# Fitting an antibody to a YlxR family protein

An arginine on one helix of the target, a YlxR family protein from Candidatus Fimimonas, offers a binder both a positive charge and a long side chain to lean against. A second arginine sits on a nearby strand, close to exposed methionines.

Target (possibly one domain of the protein): MKNKIPQRMCVSCRNMFPKNQLVRLVATESGVKVDGTGKMSGRGVYLCKNRQCIQRAAKNKGFERAHGFAVTEQLQQELEKLIEK

Starting antibody Fv: VH: EVQLQESGPSLVKPSQTLSLTCSVTGDSVTRIHWSWIRKFPGNKLEYMGYISVYGITLYHPSLKSRISITRDTSKNQHYLQLSSVTTEDTATYYCANGMNWYWGEGTLVTVSA VL: DIVLTQSPATLSVTPGDSVSLSCRASQSISSFLHWYQQKSHESPRLLIKYASELESGIPSRFSGSGSGTDFTLSINSVETEDFGMYFCQQSLEDLLTFGGGTKLEIK

Computed backbone of the complex, before any changes:
């Protein structure tokens, strides 16, 4: 029996990946935050840990309409620091 | 390693509904952003729309009143329906899988009386 | 909608020539530009993704450059198998769009 890691869709490229290959973003009352633990309460979306997917999420005009939040310049900078590590 | 195959009638009469099936096989079946594209005579490509794994659709604005894209994830199939066709809908129809740019072989559909 | 304009419409060359194909976007699309080749009776084949990333299995004589609005596909020393249609495609917006194509043909 093979082990299965739950699959999630990257909201930017719309492909499915094992959850541990993605970063989770959670909408909170104070804005959207990166969920480093995977345990933050709230509605979450997932994003590939790469520059192309992060940049697309920030620049895609339909993104906020589809997901209810925007990838602001500050959030984009935070996400890009994660892929440098 | 992903393979996509279109199937359906090659000839459709004006005013009828064009119905095509895309069958998907291979290791990347978990990449399920399922699209339809068509190529007109004269080599013009048009992105018709997609359906996501969660059932969210997006359609080209010029087709929105006539197009339906649906899927059956248990069969790894997705479907195109285009109603009220005219001769302007004659094209080679391709299915494609997500941003991974896998394309089917294409099927020519001629709309003719 | 993001309009992609390819030029020239037709490019006639002799095998061994080096060529450049142009794709211009109506608004900035960063590097979300991809290049396809389509030969007669075949489906499109991805050559370059994200403006400059060569797809696995594509000969190294193909290369891409550009960002923003101006993009170039270069073929260094054209081979007879390279003749056919070339399309650019943007993926910044969910409604994907294609350029009108460049036909590469033997002189």
């Amino acid at each position: 029996m093979k082990n299965k890691i739950p699959q999630r869709m990257c909201v930017s490229c719309r492909n499915m990946f094992p959850k541990n290959q993605l970063v989770r973003l959670v909408a909170t009352e104070s804005g959207v935050k990166v969920d480093g633990t995977g345990k933050m309460s709230g509605r979450g979306v997932y994003l590939c840990k790469n520059r192309q997917c992060i940049q697309r999420a920030a620049k895609n005009k339909g993104f906020e309409r589809a997901h209810g939040f925007a990838v602001t310049e500050q959030l984009q900078q935070e996400l890009e620091k994660l892929i440098e590590k | 390693e992903v393979q996509l195959q279109e199937s359906g009638p090659s000839l459709v009469k004006p005013s009828q509904t064009l119905s095509l099936t895309c069958s998907v096989t291979g290791d990347s079946v978990t990449r399920i952003h399922w699209s339809w594209i068509r190529k007109f005579p004269g080599n013009k490509l048009e992105y018709m729309g997609y359906i996501s794994v969660y059932g969210i659709t997006l359609y080209h604005p010029s087709l929105k009143s006539r197009i339906s894209i649906t899927r059956d994830t248990s069969k790894n199939q997705h479907y195109l329906q285009l109603s009220s066709v005219t001769t302007e809908d004659t094209a080679t129809y391709y299915c494609a899988n997500g941003m991974n740019w896998y394309w089917g072989e294409g099927t020519l559909v001629t709309v003719s009386a | 909608d993001i309009v992609l304009t390819q030029s020239p419409a037709t490019l006639s060359v002799t095998p061994g020539d080096s060529v450049s194909l142009s794709c211009r976007a109506s608004q900035s699309i960063s590097s979300f530009l991809h290049w396809y080749q389509q030969k007669s009776h075949e489906s499109p084949r991805l050559l370059i993704k994200y403006a400059s990333e060569l797809e696995s299995g594509i000969p190294s004589r193909f290369s891409g450059s550009g960002s923003g609005t101006d993009f170039t596909l270069s073929i260094n020393s054209v081979e007879t198998e390279d003749f056919g249609m070339y399309f650019c495609q943007q993926s910044l917006e969910d409604l994907l769009t294609f350029g009108g194509g460049t036909k590469l043909e033997i002189k």

All structures and binding effects here are computed, and none has been tested experimentally.

H: and L: mark the heavy and light chains, each numbered sequentially rather than by an antibody scheme. Target residues have no prefix. Initially the heavy chain covers strand residues M9, R14 and M16, the light chain follows the helix from Q52 to K59, and L:D94 forms salt bridges with both arginines, R14 and R56.

## Round 1: H:S52N

Problem: What does a larger polar side chain do in CDR-H2?

Solution: The design performs about the same in silico, so serine stays. Neither residue touches the target consistently, and a new hydrogen bond from H:H33 to R14 brings no clear advantage.

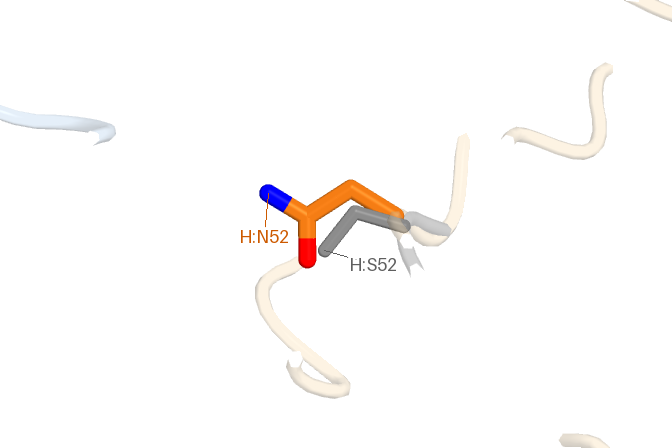
H:S52N with the old binder overlaid on the new pose and no target residue in range; close-ups show old side chains in gray, new ones in orange and target residues in blue. Throughout, dashed lines are the polar contacts of just the one model drawn; some don't hold up in repeat predictions, and the text doesn't count them.

## Round 2: L:F32L

Problem: Can leucine stand in for phenylalanine in CDR-L1?

Solution: It underperforms in silico and is dropped. The ring lies against Q52, Q55 and R56, whereas the leucine variant has no reliably modelled pose. A flat face may suit these long side chains better than a branched one.

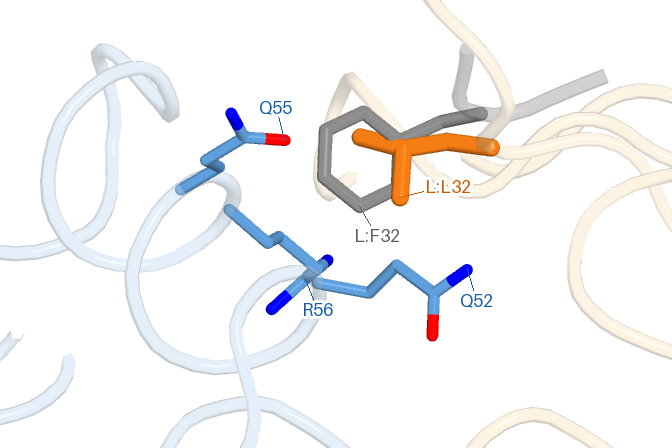
L:F32L beside Q52, Q55 and R56.

## Round 3: L:S91D

Problem: How does a negative charge fare here in CDR-L3?

Solution: The computed outcome is essentially unchanged, and serine remains. Both residues hydrogen-bond to R56 through their backbone, which needs no particular side chain.

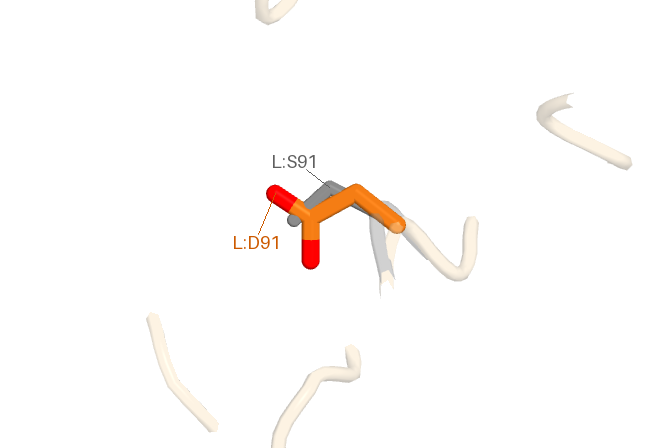
L:S91D, with no target residue close enough to draw.

## Round 4: H:Y54A

Problem: What if this CDR-H2 tyrosine shrinks to alanine?

Solution: The variant ties in silico and is not adopted. Tyrosine rests on M9 and alanine makes no lasting contact, so that packing seems to contribute little at this stage.

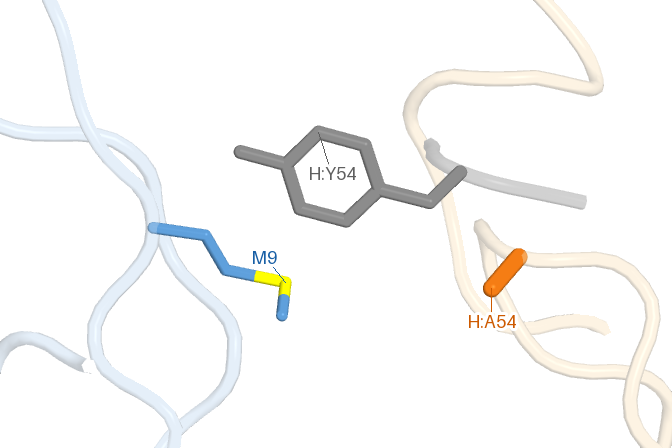
H:Y54A near M9.

## Round 5: L:F32Y

Problem: Does adding a hydroxyl to the CDR-L1 ring matter?

Solution: Predicted performance holds level, so phenylalanine stays. Tyrosine loses the Q55 contact but still lies on Q52 and R56 and hydrogen-bonds to their backbone. H:H33 also gains a hydrogen bond to R14, and H:M99 packs against it. Either aromatic ring appears adequate.

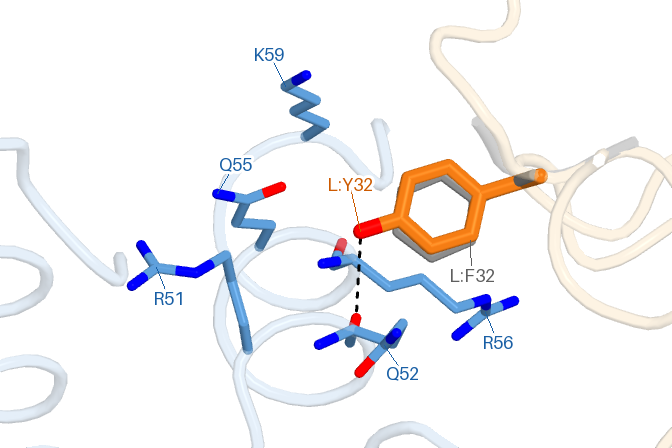
L:F32Y among R51, Q52, Q55, R56 and K59.

## Round 6: L:S30G

Problem: What follows from removing this CDR-L1 side chain?

Solution: Glycine underperforms serine in silico and is discarded. Serine hydrogen-bonds to K59, while the glycine variant's placement is uncertain. Losing contact with the lysine or loosening the loop could be responsible.

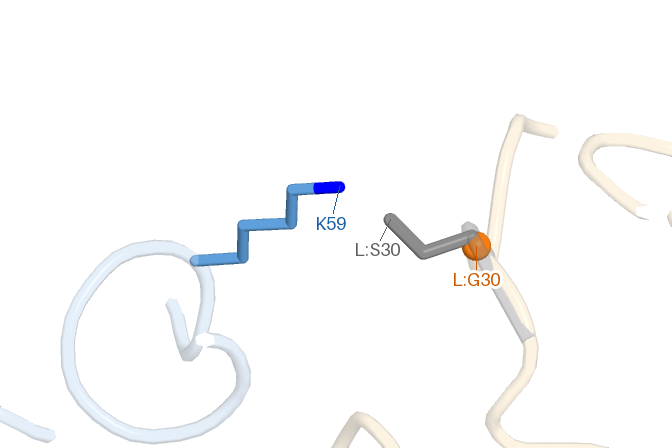
L:S30G near K59.

## Round 7: L:L92D

Problem: How does aspartate compare with leucine in CDR-L3?

Solution: It underperforms by a wide margin in silico, so leucine is retained. Leucine packs against K59 while its backbone hydrogen-bonds to R56 and N60; aspartate yields no trustworthy pose. Despite the positive charges nearby, this spot probably needs a nonpolar partner for the lysine's hydrocarbon stem.

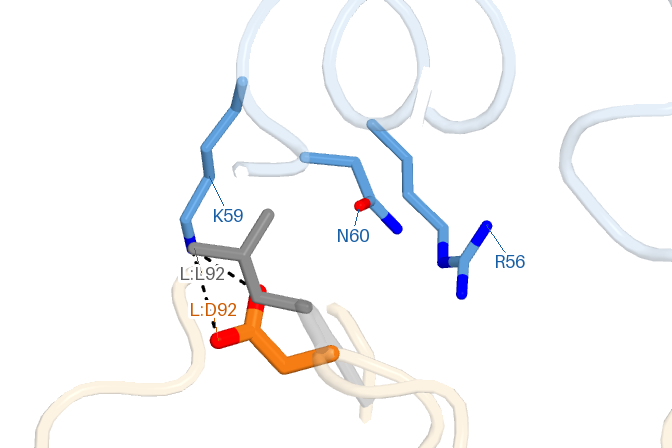
L:L92D beside R56, K59 and N60.

## Round 8: H:M99S

Problem: What happens when a CDR-H3 methionine becomes serine?

Solution: The variant outperforms its parent in silico and becomes the best design so far. Methionine touches C13 and R56, and serine has no persistent contact, but H:R31 gains a backbone-to-backbone hydrogen bond with M16. Removing bulk may let CDR-H1 settle against the strand.

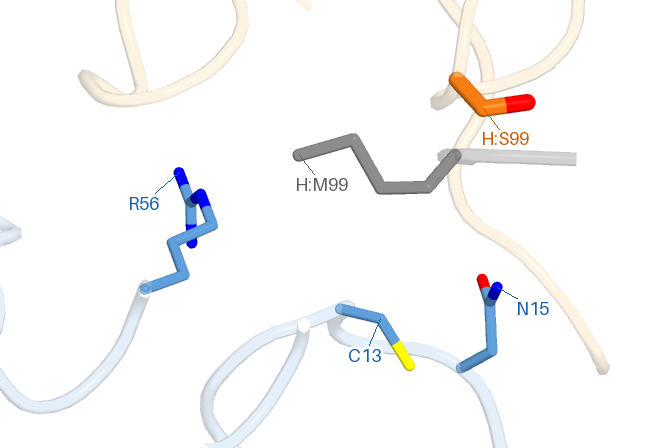
H:M99S near C13, N15 and R56.

## Round 9: H:Y54W

Problem: With H:M99S in place, what does a larger ring do in CDR-H2?

Solution: Tryptophan underperforms heavily in silico and is rejected. Tyrosine now covers M9 and M16, but tryptophan meets the target's H67 in a shifted pose. H:I32 gains packing on M16, while the H:R31 and H:V53 contacts with M16 vanish, as does the hydrogen bond from H:Y50 to R14. Since alanine was tolerated earlier, excess bulk is the likely trouble.

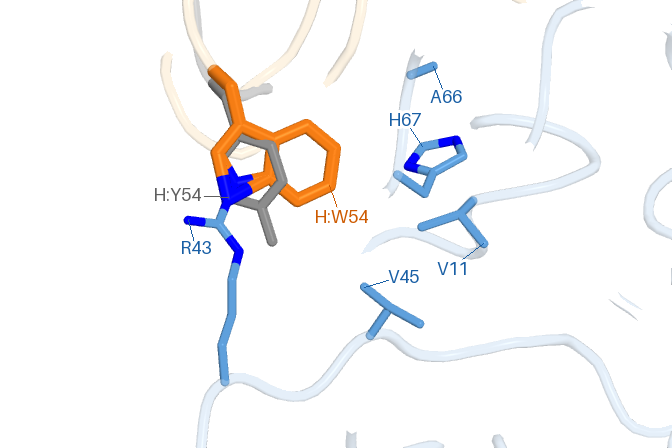
H:Y54W with V11, R43, V45, A66 and H67, the old binder overlaid on the new pose.

## Round 10: H:H33L

Problem: Can leucine replace the CDR-H1 histidine?

Solution: In silico it severely underperforms, and histidine stays. Histidine packs against R14, whereas the leucine variant cannot be placed with confidence. A branched, oily side chain may fit poorly beside the arginine.

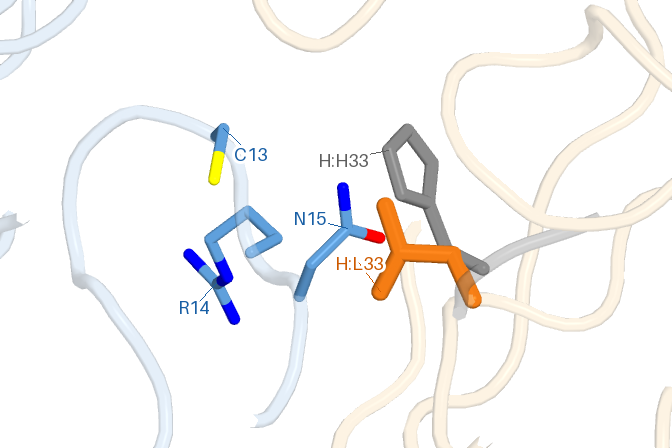
H:H33L beside C13, R14 and N15.

## Round 11: L:S30V

Problem: What does valine do in place of this CDR-L1 serine?

Solution: Valine outperforms serine in silico and joins H:M99S in the best design so far. Serine by now only grazes K59, while valine packs against it. Together with the glycine result, this suggests that covering the lysine's stem is useful.

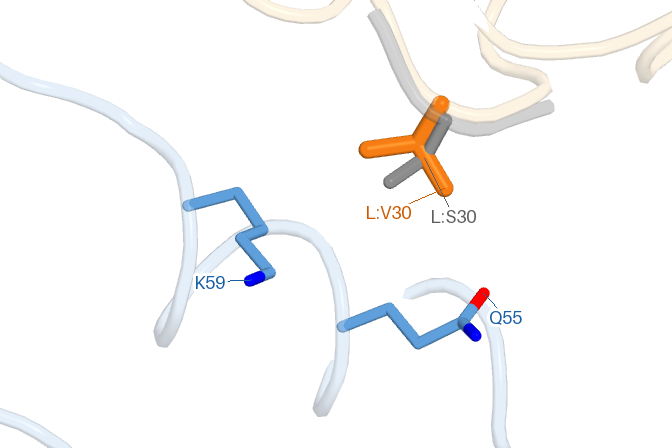
L:S30V beside Q55 and K59.

## Round 12: L:S91D

Problem: How does this CDR-L3 aspartate behave in the updated design?

Solution: Again the computed difference is negligible, and serine is kept. Aspartate preserves the backbone hydrogen bond to R56 and adds a salt bridge to it. The cost of stripping water from the charges may cancel the attraction.

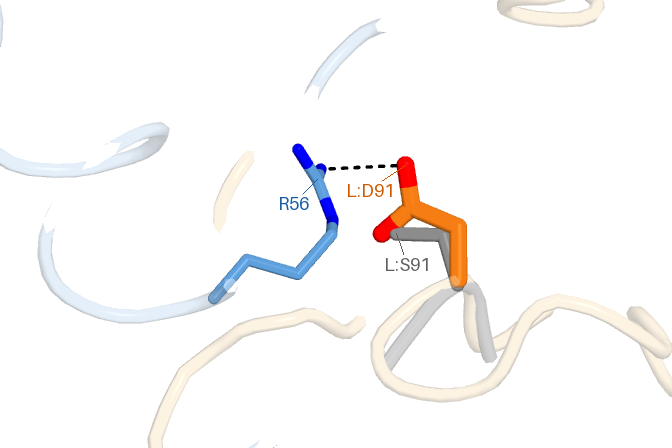
L:S91D beside R56.

## Round 13: H:V53P

Problem: What is the effect of proline in CDR-H2?

Solution: The proline variant outperforms the best design so far in silico and takes its place. Valine packs on M9 and M16, and proline reaches R14 as well. H:H33 gains a backbone-to-backbone hydrogen bond with R14, and H:Y54 bonds to the backbone of M9. The rigid ring plausibly holds the loop in a shape that fits the strands.

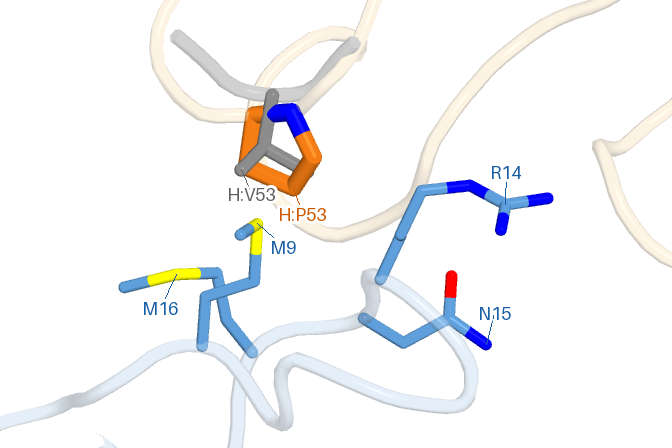
H:V53P among M9, R14, N15 and M16.

## Round 14: H:H33A

Problem: What if the CDR-H1 histidine is trimmed to alanine?

Solution: The two are comparable in silico, and histidine remains. Its hydrogen bonds to C13, N15 and the R14 side chain disappear, but alanine keeps the backbone pairing and packing with R14. Those may be the contacts that count, so leucine's earlier setback more likely reflects its shape than lost polarity.

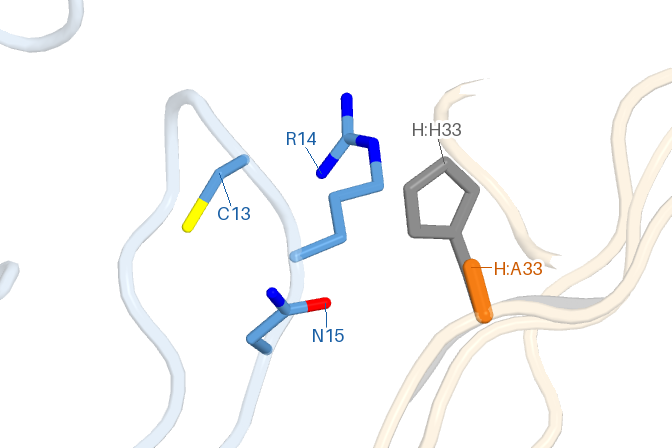
H:H33A beside C13, R14 and N15.

## Round 15: L:S91A

Problem: What comes of deleting this CDR-L3 hydroxyl?

Solution: Alanine greatly underperforms in silico and is set aside. The backbone hydrogen bond to R56 survives, though H:H33 loses its backbone pairing with R14. The local contacts do not explain so large a drop. Since aspartate is tolerated, a polar group may help organize the binder here.

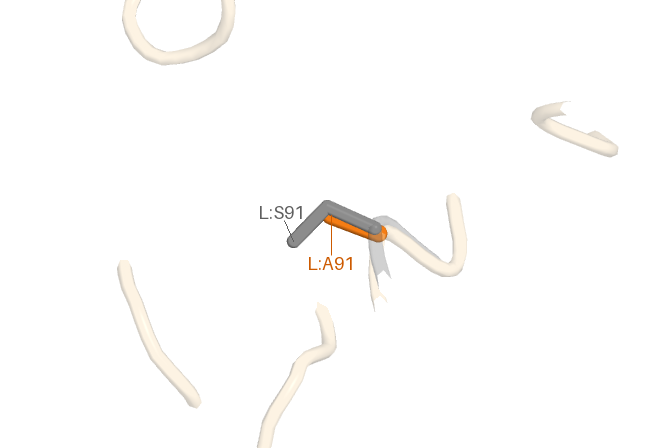
L:S91A, with no target residue close enough to draw.

## Round 16: H:S52N

Problem: Does asparagine act differently now that proline is its CDR-H2 neighbor?

Solution: It draws level in silico once more, leaving serine in place. Serine only brushes M9 and asparagine packs against it, but H:Y50 loses its hydrogen bond to R14. The changes may offset each other.

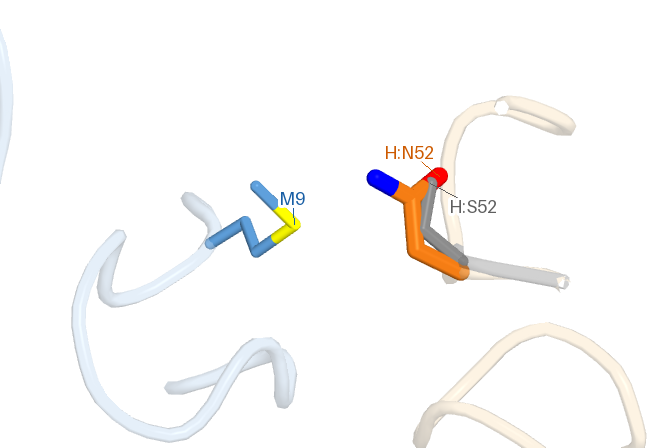
H:S52N beside M9.

## Round 17: L:F32L

Problem: How does this CDR-L1 leucine fare alongside the retained substitutions?

Solution: It underperforms sharply in silico, so phenylalanine stays. Leucine touches Q52 and Q55 but misses R56. H:R31 gains packing on M16 and L:V30 on Q55, yet H:H33 loses its hydrogen bonds to the C13 and R14 backbone, and H:P53 leaves M16. A ring against R56, which tyrosine also supplies, seems to steady the whole interface.

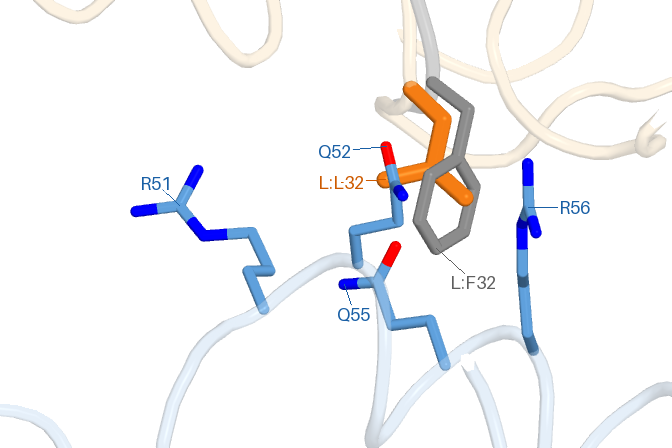
L:F32L with R51, Q52, Q55 and R56, the old binder overlaid on the new pose.

## What this target wants

The best design overall carries H:M99S, L:S30V and H:V53P. It far outperforms the starting antibody in silico, with a confidently predicted interface.

Final design: VH: EVQLQESGPSLVKPSQTLSLTCSVTGDSVTRIHWSWIRKFPGNKLEYMGYISPYGITLYHPSLKSRISITRDTSKNQHYLQLSSVTTEDTATYYCANGSNWYWGEGTLVTVSA VL: DIVLTQSPATLSVTPGDSVSLSCRASQSIVSFLHWYQQKSHESPRLLIKYASELESGIPSRFSGSGSGTDFTLSINSVETEDFGMYFCQQSLEDLLTFGGGTKLEIK

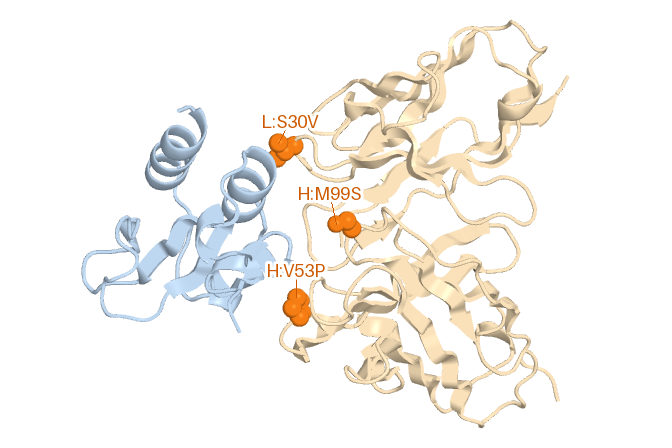
The final complex, with the target in pale blue, the binder in pale orange and the substituted side chains as orange spheres.

Along the helix, the predictions favor an aromatic ring at L:32 against R56, nonpolar side chains at L:30 and L:92 against K59, and a small polar residue at L:91. L:D94 still bridges R14 and R56, although no round tests it.

On the strands, they favor proline at H:53 over M9, R14 and M16, and a small serine at H:99, which seems to leave room for CDR-H1 to pair with the target's backbone. H:33 accepts histidine or alanine, H:52 serine or asparagine, and H:54 tyrosine or, in the starting design, alanine.

The predictions argue against leucine at L:32 or H:33, tryptophan at H:54, glycine at L:30 and alanine at L:91. Although the site is positively charged, added aspartate brings no predicted gain at L:91 and a large loss at L:92.